User: The target is the integrase from Rickettsia endosymbiont of Urophora cardui.

Target sequence: MSRISNGYVIDYRHIIDSLVRKPGAFVQYQYYEALFPRAIFRQVYDQLISIYPYKGHKIYLKILQLAKMYGELNVVTALEVLLEKKIEPIIDHITDLLNSQTQTVCSVKINQPILSD

Starting binder sequence: MDILEILDIIYKIIIEALYEYMESNGGDKKLEREILKIIVIIRRLFRRIRENLREYLEERRRHN

Reply: Every structure and outcome here comes from computed predictions of the interface, not from measurements.

User: The first candidate carries R44V, in the binder's second helix. What does it do?

Reply: Arg44 has no contacts to assign, because the starting design cannot be placed confidently on the target. The edit is predicted to improve binding greatly, and this candidate becomes the reference. Val44 rests against the target's Asn74 and Thr77, so a compact, nonpolar side chain probably fits where a long, charged one does not.

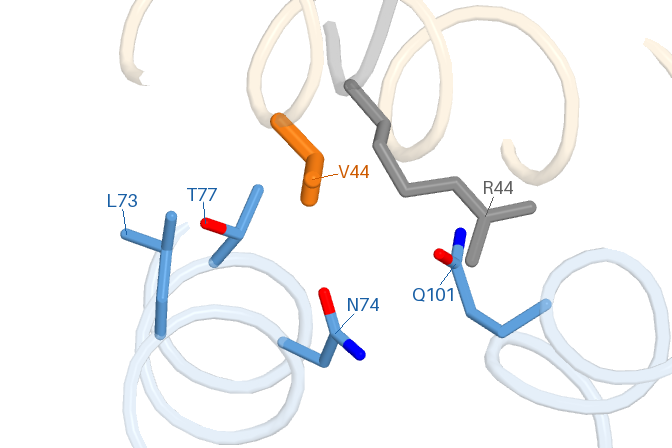
R44V beside target Leu73, Asn74, Thr77 and Gln101, with the old side chain gray, the new one orange and target residues blue. Here and below, any dashes link polar atoms that lie close in one sampled model; the text counts only contacts that most of the models share.

User: Binder Lys37 lies against the target's Asp96 and Leu97, forming a salt bridge with Asp96. What about K37H?

Reply: It is predicted to be very harmful and is dropped. No reliable docking remains. Histidine is shorter and mostly uncharged, so it likely cannot sustain the salt bridge.

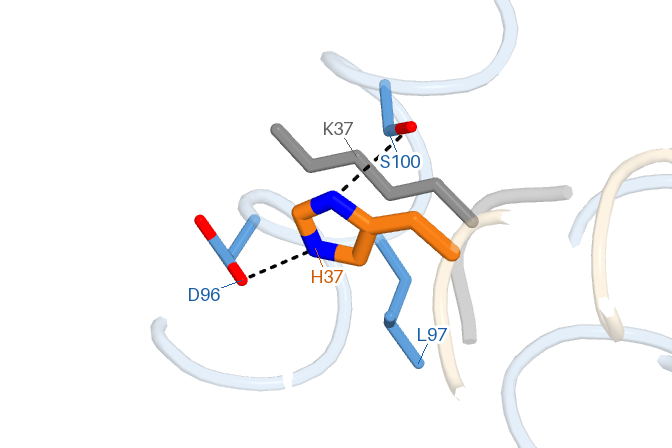
K37H with target Asp96, Leu97 and Ser100.

User: Next come Y19F and I38V. In the binder's first helix, Tyr19 hydrogen-bonds to target Glu84 and touches Lys85, while Ile38, in the second, has no lasting target contact.

Reply: This candidate is a far poorer predicted binder, with no dependable placement. Phenylalanine lacks the hydroxyl that bonds to Glu84, a plausible cause, but the effect of I38V cannot be separated out.

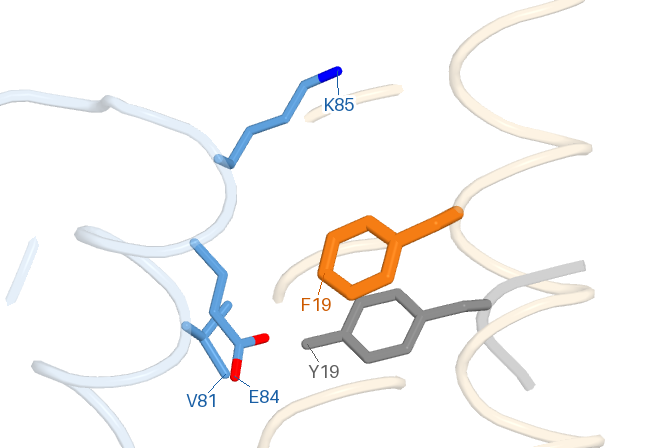
Y19F with target Val81, Glu84 and Lys85.

User: And Y19E with R47N? Besides those Tyr19 contacts, binder Arg47 touches target Leu73, hydrogen-bonds to Thr77 and forms a salt bridge with Glu80.

Reply: The pair is expected to hurt badly, again leaving the binder's position uncertain. Glutamate may repel Glu84, and asparagine may be too short to reach Glu80. Either or both could be responsible.

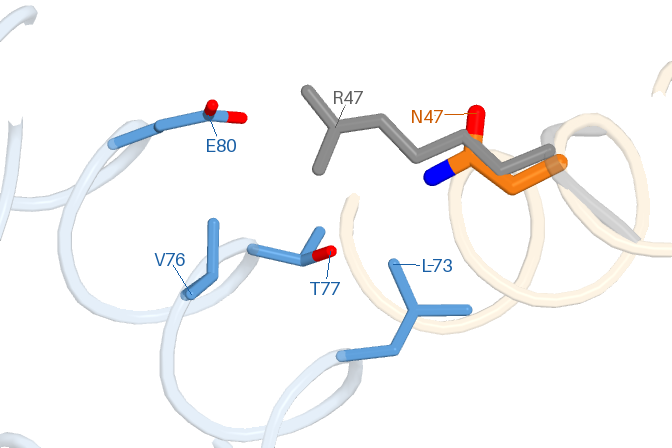
R47N with target Leu73, Val76, Thr77 and Glu80.

User: What if K37R replaces the lysine that meets the target's Asp96 and Leu97?

Reply: That is predicted to stabilize the complex, and the reference now carries R44V and K37R. Arg37 keeps both contacts, including the salt bridge, and adds a hydrogen bond to the backbone of Asp96. Its broad guanidinium group probably helps by engaging side chain and backbone together.

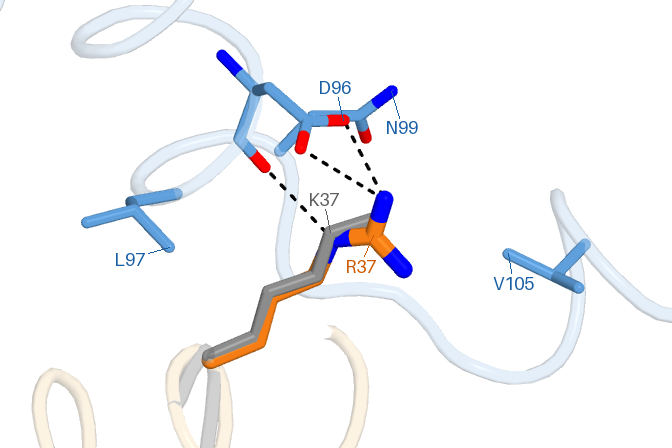
K37R with target Asp96, Leu97, Asn99 and Val105.

User: Binder Ile41 rests on target Ser100. How does I41T fare?

Reply: It is predicted to be harmless but brings no gain, so the reference stands. Thr41 has no consistent contact, and binder Leu36 loses touch with target Val81. The contact with Ser100 appears dispensable.

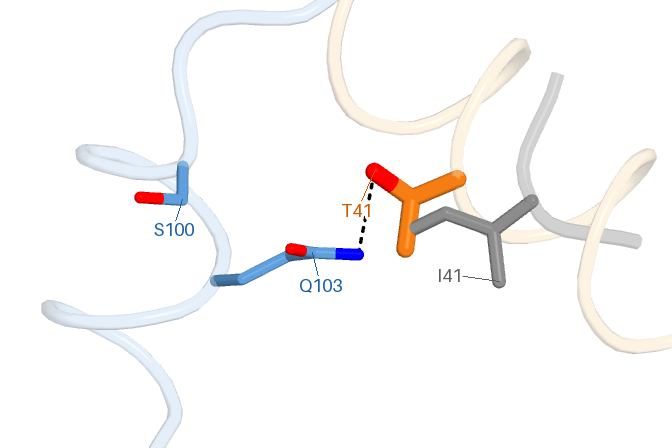
I41T with target Ser100 and Gln103.

User: What about E59R, late in the binder's second helix, where Glu59 makes no regular contact with the target?

Reply: Predicted binding is essentially unchanged, and the edit is not kept. Arg59 also stays clear of the target, which likely explains why reversing the charge matters so little.

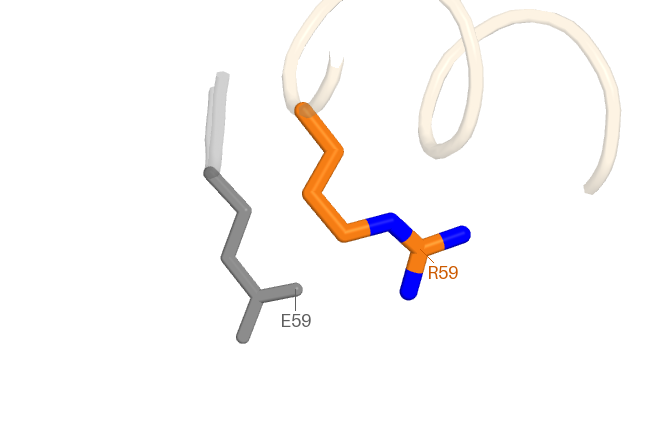
E59R, with no target residue near enough to be drawn.

User: L36A changes a binder leucine that sits against target Val81 and Lys85. What happens?

Reply: The edit is predicted to destabilize the complex severely, and no convincing arrangement survives. Alanine presumably cannot cover Val81 and the hydrocarbon stem of Lys85 as leucine does.

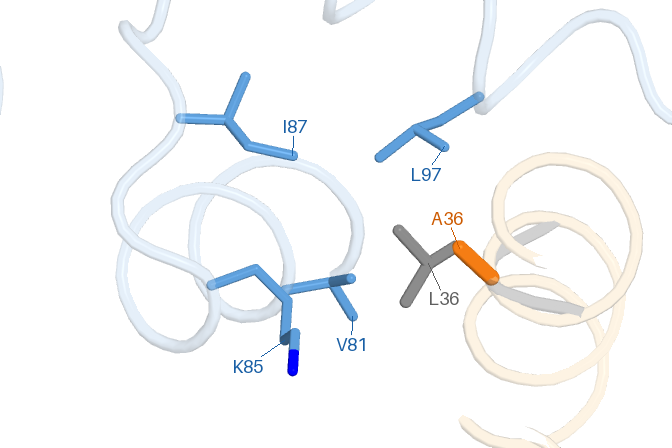
L36A with target Val81, Lys85, Ile87 and Leu97.

User: Now take R33H with R48E. Binder Arg33 lies against target Asp96 in a salt bridge, and Arg48 just grazes Leu73 and Asn74.

Reply: Together they are predicted to impair binding. His33 only brushes Asp96 and Leu97, Glu48 only brushes Leu73, and binder Tyr19 picks up a contact with target Lys85. The lost salt bridge is a likely cost, though R48E may contribute.

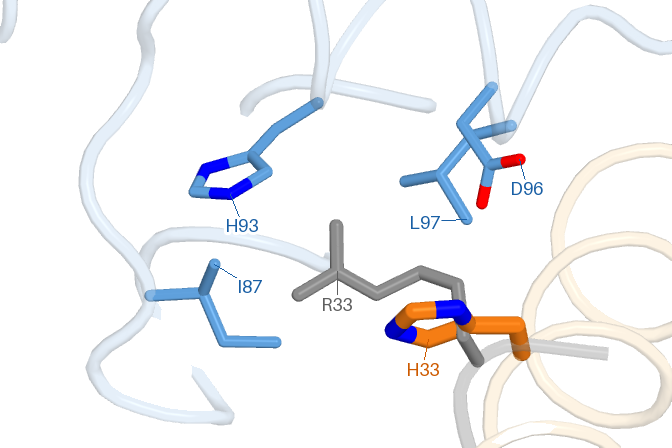
R33H with target Ile87, His93, Asp96 and Leu97.

User: How about R47Y, replacing the arginine that engages the target's Leu73, Thr77 and Glu80?

Reply: It is expected neither to help nor to hurt, so Arg47 stays. Tyr47 lies against Leu73 and Glu80 and hydrogen-bonds to the latter, perhaps making up for the salt bridge. Elsewhere, binder Tyr19 gains target Lys85, while binder Val40, Arg43 and Val44 lose target Ala78, Val81 and Asn74, respectively.

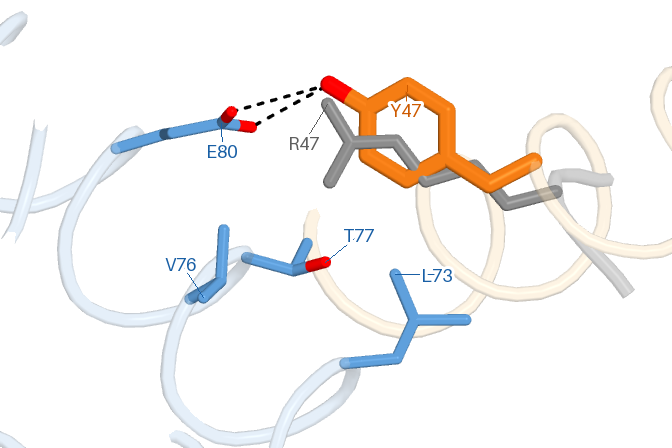
R47Y with target Leu73, Val76, Thr77 and Glu80.

User: In the reference, binder Tyr19 hydrogen-bonds to target Glu84. What does Y19R do?

Reply: It makes a poorer predicted binder. Arg19 does form a salt bridge with Glu84, and binder Glu32 forms one with target Lys85, but binder Met22 and Arg43 slip off target Lys85 and Val81, respectively. The new charge pairs may not repay that lost packing.

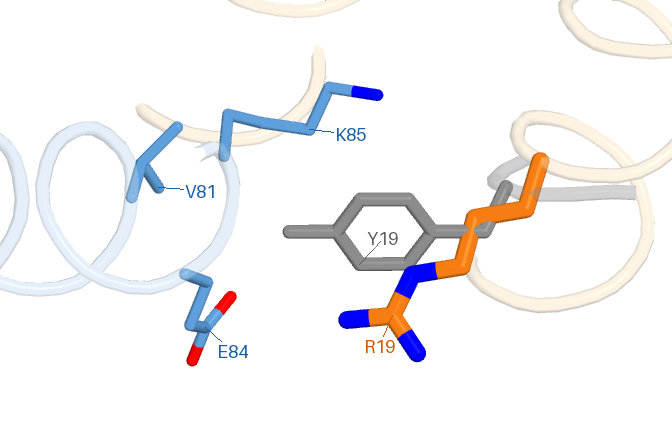
Y19R with target Val81, Glu84 and Lys85.

User: Binder Val44 now nestles against target Leu73, Asn74 and Thr77. What about V44F?

Reply: This is predicted to be very harmful. The binder shifts, and Phe44 trades Thr77 for target Val105 and Cys106 while keeping Leu73 and Asn74. Some new contacts form elsewhere, but binder Arg33 and Leu36 no longer rest on target Asp96 and Lys85, respectively. The ring seems too bulky for the space valine occupies.

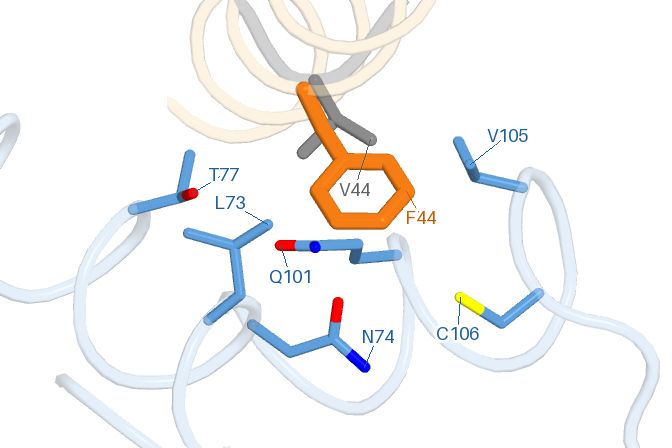
V44F with target Leu73, Asn74, Thr77, Val105 and Cys106.

User: And R47Q, at the arginine that touches target Leu73 and bonds to Thr77 and Glu80?

Reply: It is expected to hurt. Gln47 keeps only Leu73, the binder moves, and its Val40 leaves target Ala78. Since tyrosine is tolerated, the trouble is probably a failure to reach Glu80 more than the missing charge itself.

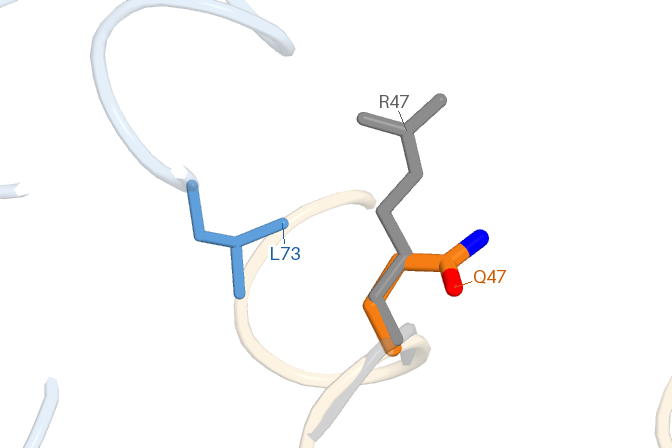
R47Q with target Leu73.

User: What about I41A with V44M? Binder Ile41 touches target Ser100, and Val44 touches Leu73, Asn74 and Thr77.

Reply: The combination is predicted to destabilize the complex. Ala41 loses Ser100, while Met44 keeps valine's partners. Binder Tyr19 gains target Lys85, but binder Leu36, Val40 and Arg43 lose target Lys85, Ala78 and Val81, respectively. Methionine's length may disturb the fit, though I41A could share the blame.

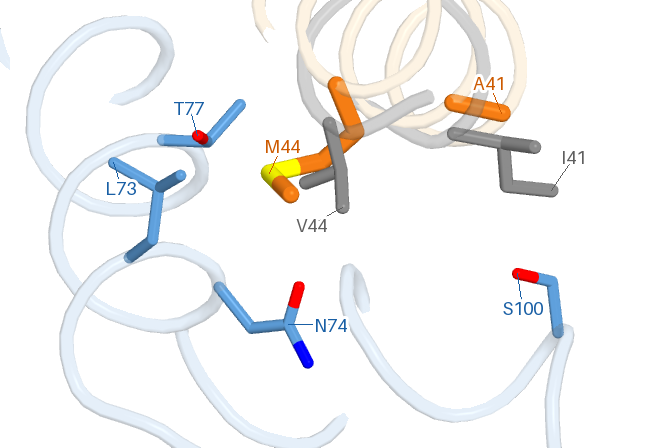
V44M and I41A with target Leu73, Asn74, Thr77 and Ser100.

User: Binder Arg43 lies across target Thr77 and Val81 and forms salt bridges with Glu80 and Glu84. How does R43I fare?

Reply: Predicted binding is greatly impaired. Ile43 touches only Thr77. Binder Leu36 also leaves target Val81 and Lys85, and binder Tyr19 loses its bond to Glu84, though it now touches Lys85. Arginine's pairing with the glutamates likely steadies this whole region.

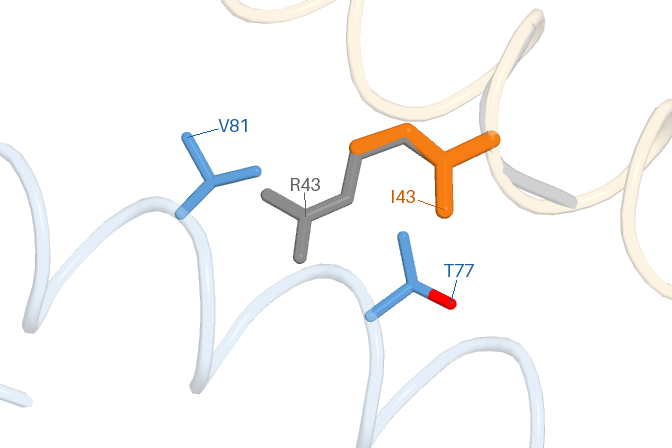
R43I with target Thr77 and Val81.

User: Next is M22A with R47K. Met22, in the binder's first helix, touches target Lys85, and Arg47 engages Leu73, Thr77 and Glu80.

Reply: The pair is predicted to be helpful, and both edits join the reference. Lys47 preserves arginine's interactions, while Ala22 makes no stable contact. Target Lys85 now touches binder Tyr19 and forms a salt bridge with binder Glu32. Removing methionine may give Lys85 room, but those contacts also appear in poorer candidates, and neither edit can be credited alone.

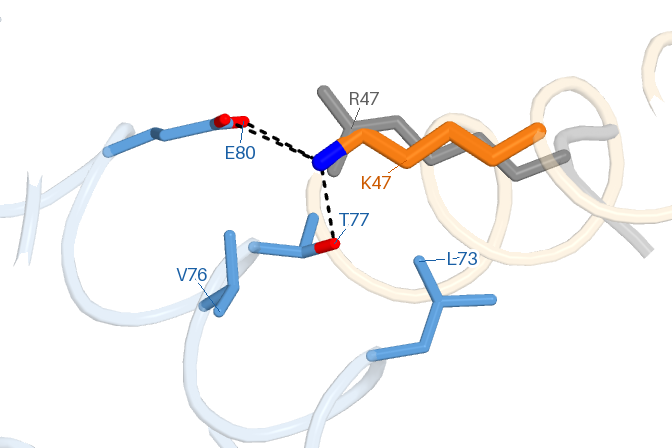
R47K with target Leu73, Val76, Thr77 and Glu80.

User: Binder Glu23 forms a salt bridge with target Lys85. What does E23D do?

Reply: It is predicted to be harmless, without improving on the reference. Asp23 keeps the salt bridge, although binder Val40 loses target Ala78. The flexible lysine can probably meet an acid of either length.

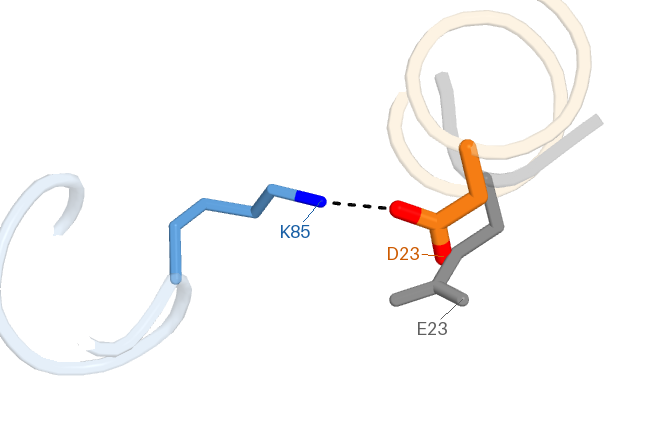
E23D with target Lys85.

User: And R37F with R43H? Binder Arg37 bonds to the side chain and backbone of target Asp96 and touches Leu97. Arg43 spans target Thr77, Val81, Glu80 and Glu84.

Reply: This is a far poorer predicted binder, with no trustworthy docking. Both edits remove a positive charge facing acidic target residues, which likely matters, though their shares are unknown.

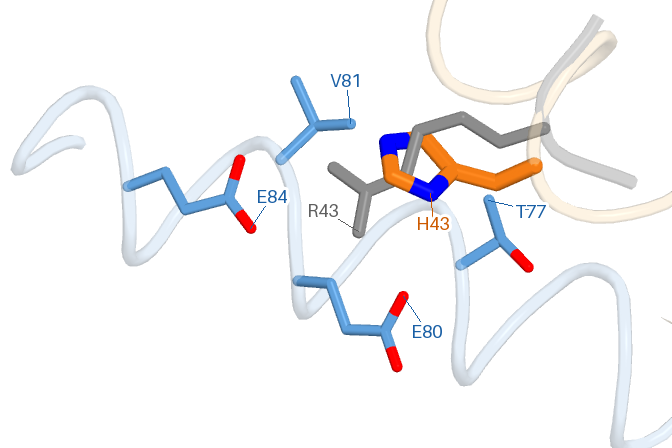
R43H with target Thr77, Glu80, Val81 and Glu84.

User: Which design comes out best, and what does this target want from a binder?

Reply: The best carries R44V, K37R, M22A and R47K. It is a far better predicted binder than the start, with a confidently modelled interface.

Final sequence: MDILEILDIIYKIIIEALYEYAESNGGDKKLEREILRIIVIIRVLFKRIRENLREYLEERRRHN

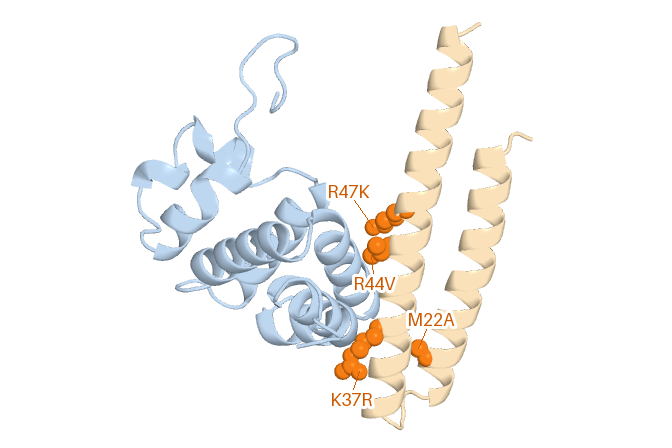
The final complex, with the target pale blue, the binder pale orange and side chains that differ from the start as orange spheres.

The predictions favor a helix with nonpolar side chains flanked by long, positive ones. Binder Leu36 covers target Val81 and Lys85, binder Val40 meets target Ala78, Val81 and Leu97, and a compact valine at position 44 sits on target Thr77.

Around these, the predictions favor arginine at binder position 43 for target Glu80 and Glu84, and at 37, probably also 33, for target Asp96. Position 47 appears to need a side chain that reaches target Glu80: lysine, arginine or tyrosine. Tyrosine is preferred at 19, bonding to target Glu84, while acidic residues at 23 and 32 pair with target Lys85. Positions 41 and 59 tolerate threonine and arginine, respectively.

The predictions argue against bulk at binder position 44, shrinking Leu36, and short or uncharged replacements for Arg37 and Arg43.